The starting design was a nanobody set against a mostly helical surface of a bacterial antitoxin SocA-like Panacea domain-containing protein.

Target sequence: MALSKYEYSMELLAAMACKTIAEQKKIPQIKAFDSFIKSKTANMLFDERTAFWCNGPDYIADEYNREMESRVR

Starting nanobody: QVQLVESGGGLVQAGGSLRLSCAASGRTDSIRAYGWFRRAPGKEREFVATILAGAGFTFYTDSVKGRFTISRDHAKNTVSLQMNSLRPEDTAVYYCAALDKRTFGILAKDYDYWGQGTRVTVSA

Co-folded model of the target and the binder:
Amino acid sequence: MALSKYEYSMELLAAMACKTIAEQKKIPQIKAFDSFIKSKTANMLFDERTAFWCNGPDYIADEYNREMESRVR
Amino acid sequence: QVQLVESGGGLVQAGGSLRLSCAASGRTDSIRAYGWFRRAPGKEREFVATILAGAGFTFYTDSVKGRFTISRDHAKNTVSLQMNSLRPEDTAVYYCAALDKRTFGILAKDYDYWGQGTRVTVSA
């Protein structure tokens, strides 16, 4: 079965957010995507109940960065 | 299970083009991504290109950007790698790989299914 409409949209948003993350962290996009899909931010994005997809990719990238800063602590 | 069979490898002169194909079969509805990886003699396997199974977003290693294009044909359930402007350093065994939706990660070590490889030789 093909991806649901929701999953398709979330995949696009995740990829766009990871372009921003990769530029900010000066890492390859594939590595940014790898780290992102393992994050709590990604879990929120793919959880349809959160409506997190209503946010733009820059907001998603900012949430991811906040999460990563909290892990350093 | 997913089975992957590569084809299209061969000998080509520098500056030439080659198109690799990967036929996917089995439970392909569980796949998040398909990838092409390569192993040059005496080197570790390296990432070449990945295509997400959903929206078709693509990732490329820097050395192939603008020269290689990964694409997918849903009807034939195939993944292709169009390789243009080939260089001797592109010489390698090329592997098709597939990533299950359940796997956390998208790097080479995370890919669940692998083909047997197809050899590409680029002569100077």

Numbering is sequential along each chain and follows no antibody scheme. In the binder's CDR2, Leu52, Gly54 and Ala55 gathered around target Glu11, Phe57 rested on target Ala15, and Phe59 covered target Gln29, Ile30 and Phe33. Framework Phe47 met target Ile30, while Ile106 and Leu107 of CDR3 lay against target Asp34. All structures and binding effects were computed rather than measured, each verdict reflecting how a structure prediction model rated the interface.

Candidate 1 was Gly54Arg + Ala55Val, at two CDR2 residues whose backbones hydrogen-bonded to target Glu11. It scored level with the start and was set aside. Val55 contacted target Tyr8, Glu11 and Leu12, but Arg54 only grazed the surface and both hydrogen bonds disappeared, perhaps offsetting the added packing.

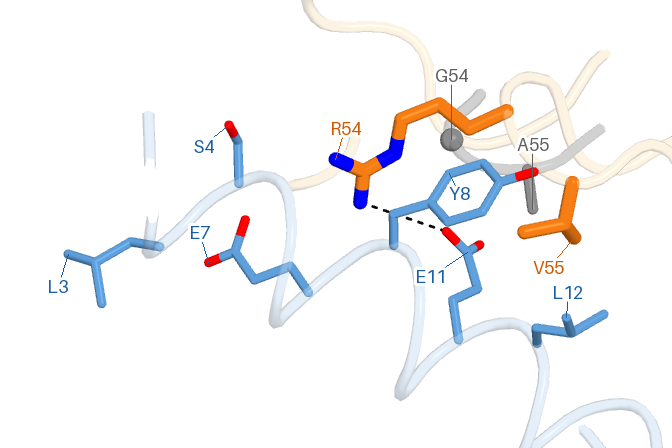
Gly54Arg + Ala55Val near target Glu7, Tyr8, Glu11 and Leu12, with old side chains gray, new ones orange and target residues blue. Each close-up shows one of several predicted models, with close polar atoms joined by dashes; the text goes by what most predictions agree on, which may be fewer bonds.

Phe57Tyr added a hydroxyl to the CDR2 ring resting on target Ala15. Superior by the score, this candidate became the running best. Tyr57 kept that contact, reached target Leu12 and hydrogen-bonded to target Gln29. The likely benefit was a polar anchor gained without giving up aromatic packing.

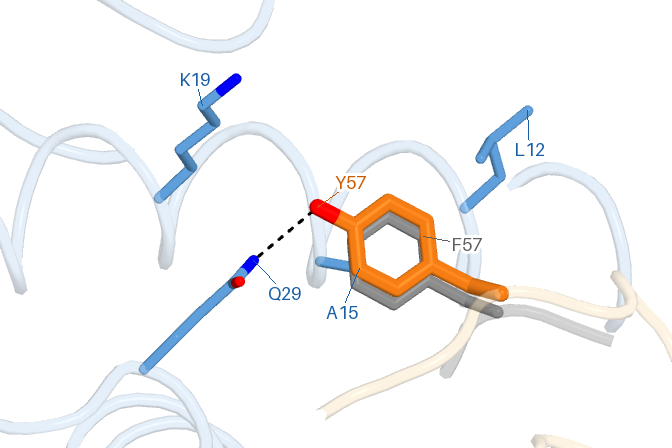
Phe57Tyr beside target Leu12, Ala15, Lys19 and Gln29.

Gly105Lys replaced a CDR3 glycine that skimmed target Asp34, Ile37 and Lys38. The result was far inferior. The binder shifted, leaving Lys105 brushing target Asn43 and separating Tyr57 from target Gln29 and Ile106 from target Ile30. A long cationic side chain probably fitted poorly so near target Lys38.

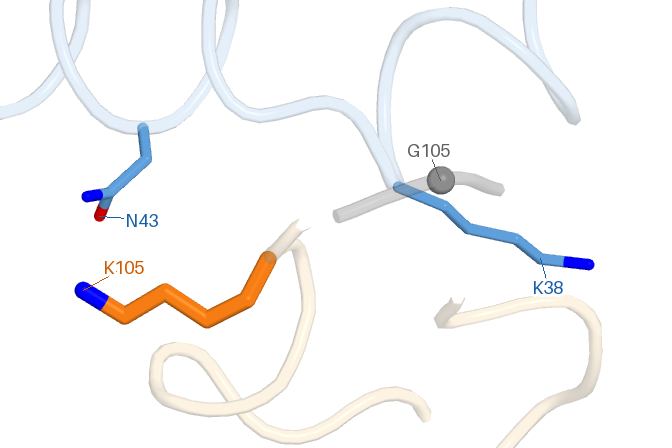
Gly105Lys with target Lys38 and Asn43, the old binder laid onto the new pose.

In CDR1, Arg32Tyr altered a residue in faint contact with target Glu11 and Ile37. The score was essentially unchanged, and Arg32 stayed. The tyrosine only brushed those residues and target Phe33, apparently too loosely to bury its ring.

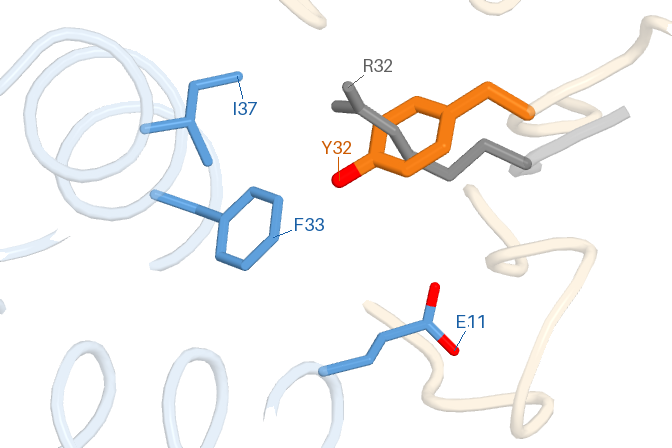
Arg32Tyr near target Glu11, Phe33 and Ile37.

Candidate 5 combined Thr58Pro + Thr103Asn + Phe104Ala across CDR2 and CDR3. Neither threonine had a stable target contact, and Phe104 grazed target Lys38. The trio proved superior and was carried forward. Ala104 settled against target Lys38 and Ala55 against target Glu11, while Pro58 and Asn103 stayed out of contact. Less bulk or a stiffer CDR2 may have helped, but no single change could be credited.

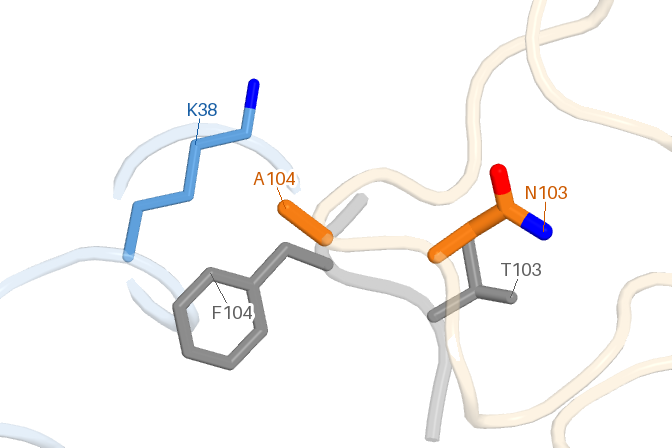
Thr103Asn + Phe104Ala with target Lys38.

Asp29Tyr + Leu107Met changed a CDR1 residue that brushed target Met1 and Ala2 and a CDR3 residue lying on target Ile30 and Asp34. It tied with the running best and was not kept. Tyr29 gained packing on target Met1, but Met107 lacked the contact with target Ile30 and Ala104 left target Lys38, plausibly an even trade.

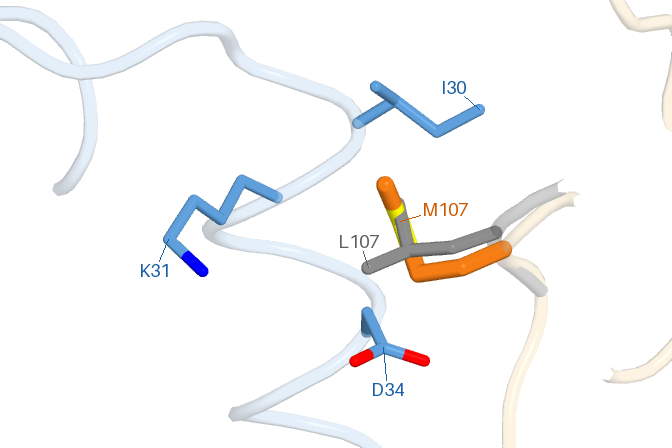
Leu107Met beside target Ile30, Lys31 and Asp34.

Leu52Glu + Tyr57Arg + Phe59Val replaced three CDR2 residues that together covered target Ala15, Gln29, Ile30 and Phe33. This candidate was far inferior by the score. It could not be placed reliably on the target, so its contacts were unknown. Losing two rings while putting a charge beside target Phe33 may have disrupted the hydrophobic center of the interface.

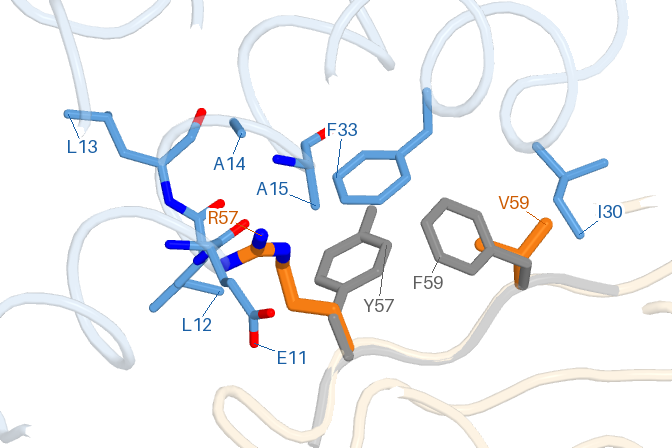
Tyr57Arg + Phe59Val near target Leu12, Ala15, Ile30 and Phe33, the variant laid onto the earlier design's pose.

Ala104Val enlarged the CDR3 side chain touching target Lys38. By the score it was neither superior nor inferior, so alanine remained. Valine made the same contact, while Leu107 lost target Ile30; the extra carbons seemed to offer little.

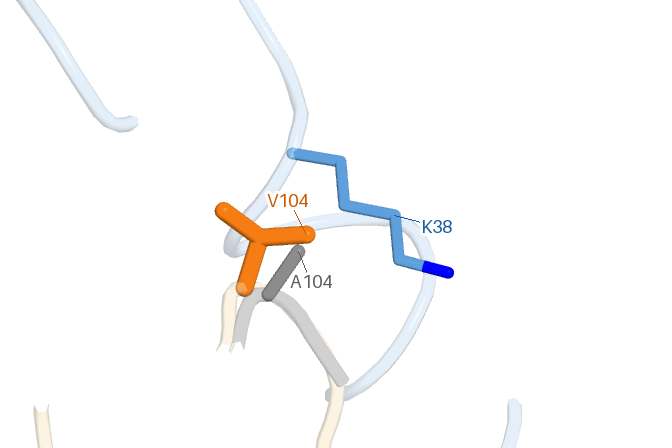
Ala104Val beside target Lys38.

Ser30Tyr put a ring at a CDR1 position with no lasting target contact. The score held steady, and serine was retained. Tyr30 lay against target Met1 and hydrogen-bonded to its backbone, but Ala55 lost its bond to target Glu11 and Ala104 left target Lys38. Gains and losses may have cancelled.

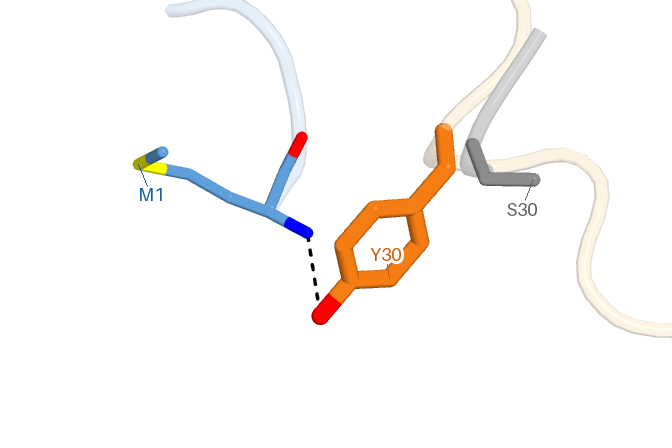
Ser30Tyr with target Met1.

Tyr57His exchanged the ring that rested on target Ala15 and hydrogen-bonded to target Gln29. It came out inferior. His57 kept only target Ala15, probably being too short to reach target Gln29. Contacts with target Glu11 also rearranged, with gains for Leu52 and Gly54 and a loss for Ala55.

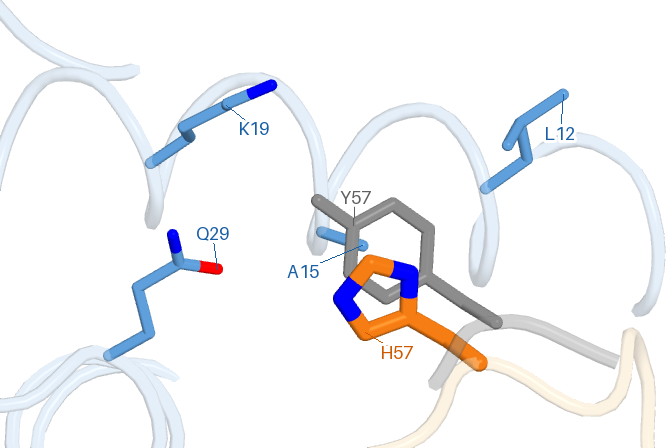
Tyr57His near target Leu12, Ala15, Lys19 and Gln29.

Candidate 11 was Gly54Arg alone, at a glycine that now skimmed target Leu3, Tyr8 and Glu11. It was superior by the score and became the running best. Arg54 formed a salt bridge with target Glu7 and a backbone hydrogen bond to target Glu11, and Lys101 of CDR3 also paired with target Glu7. Positive charge appeared to suit this acidic helix face. The same arginine had made neither bond in candidate 1, suggesting that Val55 or the earlier background had mattered.

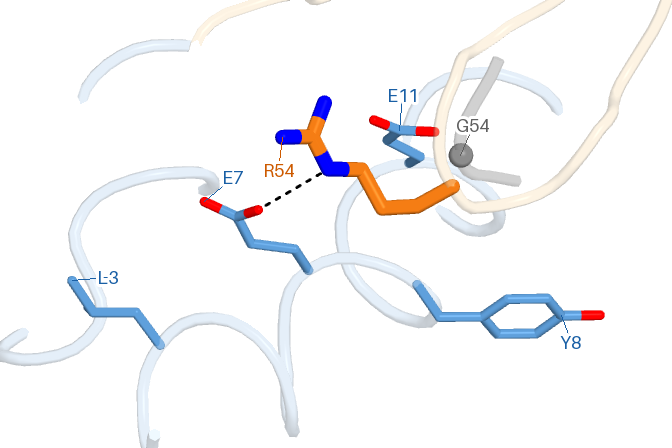
Gly54Arg beside target Leu3, Glu7, Tyr8 and Glu11.

Ala33Tyr + Ile106Leu altered a CDR1 alanine without stable contacts and the CDR3 isoleucine seated on target Ile30, Phe33 and Asp34. The pair scored as far inferior. Tyr33 reached target Phe33 and Ile37, and Leu106 kept the old contacts and added target Ile37, but packing was lost between Tyr57 and target Gln29 and between Leu107 and target Asp34. Crowding was possible, though the contacts did not explain so large a drop.

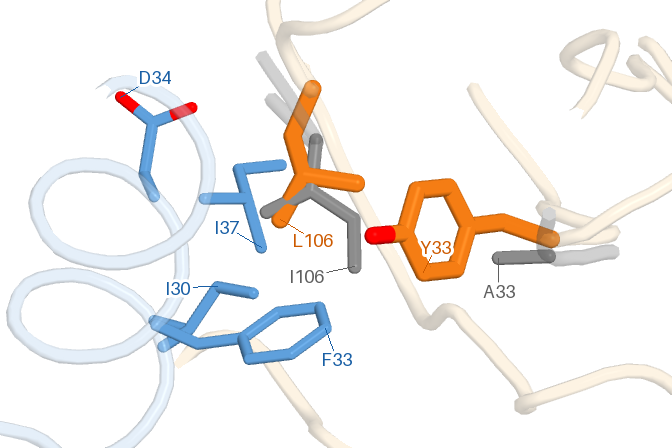
Ala33Tyr + Ile106Leu with target Ile30, Phe33, Asp34 and Ile37.

Arg54Lys + Tyr57Arg changed the CDR2 partners of target Glu7 and Gln29. The outcome was inferior to the running best. Lys54 preserved the salt bridge and backbone hydrogen bond, whereas Arg57 lay on target Leu12 and Ala15 and missed target Gln29. That loss seemed the likelier cause, although the changes were not separated.

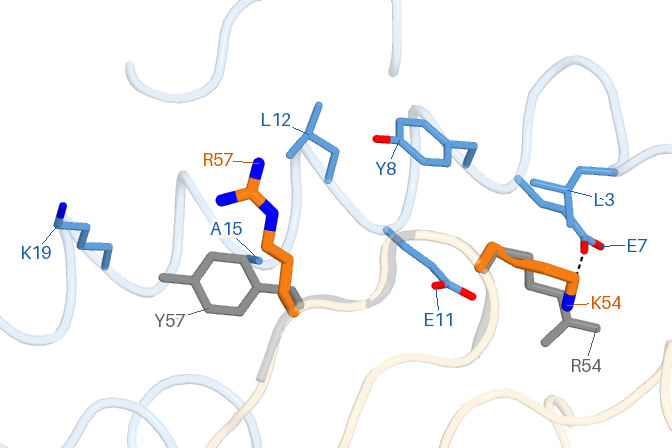
Arg54Lys + Tyr57Arg near target Glu7, Glu11, Leu12 and Ala15.

Tyr57Arg + Phe59Trp replaced both CDR2 rings spanning target Ala15, Gln29, Ile30 and Phe33. By the score, it was far inferior. Trp59 kept the phenylalanine's partners, and Arg57 again lacked the bond to target Gln29. The bulkier indole may have added strain, but the contacts alone did not account for the size of the decline.

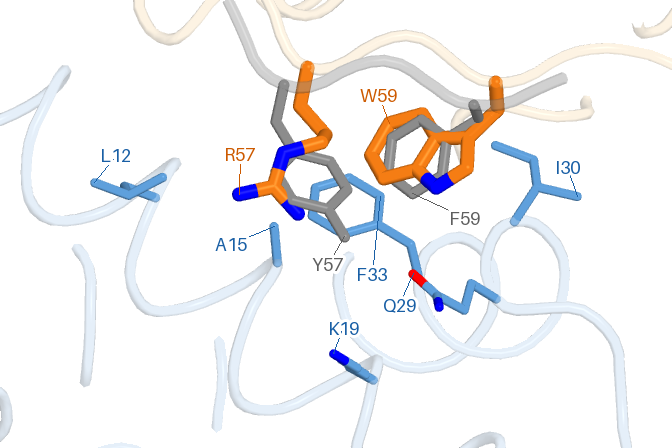
Tyr57Arg + Phe59Trp beside target Ala15, Gln29, Ile30 and Phe33.

Thr50Met lengthened a CDR2 residue that grazed target Ile30. This candidate was inferior. Met50 made fuller contact with target Ile30, which left the result unexplained; the longer chain may have disturbed its neighbors within the binder.

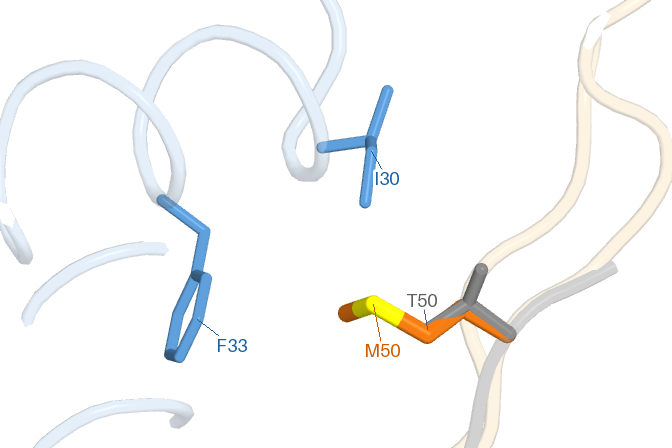
Thr50Met near target Ile30 and Phe33.

Ala33Tyr + Ala53Ser changed the CDR1 alanine that stood clear of the target and a CDR2 alanine brushing target Glu11. The combination was superior and took over as the running best. Tyr33 rested on target Phe33, while Ser53 only skimmed target Leu3 and Glu11. Asp29 gained a backbone-to-backbone hydrogen bond with target Leu3, and Arg32 replaced Arg54 and Lys101 as the salt-bridge partner of target Glu7. Closer engagement of CDR1 probably helped, though neither change was tried alone.

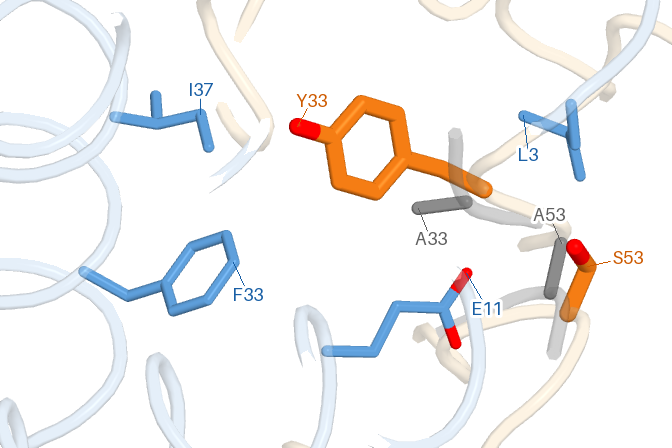
Ala33Tyr + Ala53Ser with target Leu3, Glu11, Phe33 and Ile37.

Asp29Ser + Tyr57Phe altered the CDR1 residue against target Ala2 and Leu3 and the CDR2 ring bonded to target Gln29. It proved inferior by the score. Ser29 made no stable contact, Lys101 lost target Ala2 and Leu3, and Phe57 touched target Ala15 and Lys19 but not Gln29. Either site could have been responsible, but the result agreed with the earlier gain from the tyrosine hydroxyl.

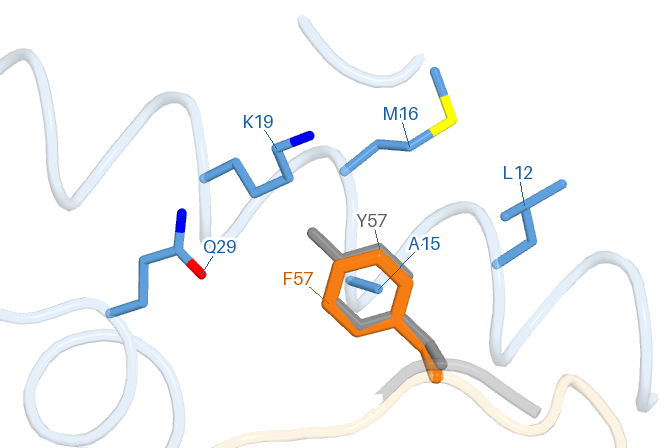
Tyr57Phe beside target Leu12, Ala15, Lys19 and Gln29.

Candidate 16 was the best overall, far superior to the start by the score and with a confidently predicted interface. It carried Ala33Tyr + Ala53Ser + Gly54Arg + Phe57Tyr + Thr58Pro + Thr103Asn + Phe104Ala.

Final nanobody: QVQLVESGGGLVQAGGSLRLSCAASGRTDSIRYYGWFRRAPGKEREFVATILSRAGYPFYTDSVKGRFTISRDHAKNTVSLQMNSLRPEDTAVYYCAALDKRNAGILAKDYDYWGQGTRVTVSA

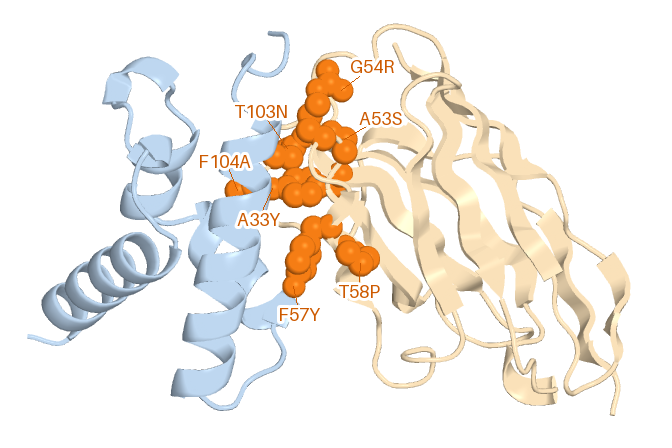
The whole final complex, target pale blue and binder pale orange, with side chains that differ from the start as orange spheres.

The predictions favored a hydrophobic center held by polar anchors. Binder Tyr33, Phe47, Leu52, Phe59, Ile106 and Leu107 covered the patch around target Ile30 and Phe33, with backbone hydrogen bonds from binder positions 54 and 55 to target Glu11 and from 106 and 107 to target Asp34. The clearest preferences were tyrosine at binder position 57, reaching target Gln29, and arginine at 54, with Ala55 beside it, facing target Glu7 and Glu11. Binder Arg32 paired with target Glu7, while binder Asp29 and Lys101 held the target's N terminus. The predictions argued against replacing Tyr57 or putting lysine at 105 or methionine at 50. Changes at 52, 59 and 106 also warranted caution, though they were tried only in combinations. Added contacts did not pay when established ones were lost.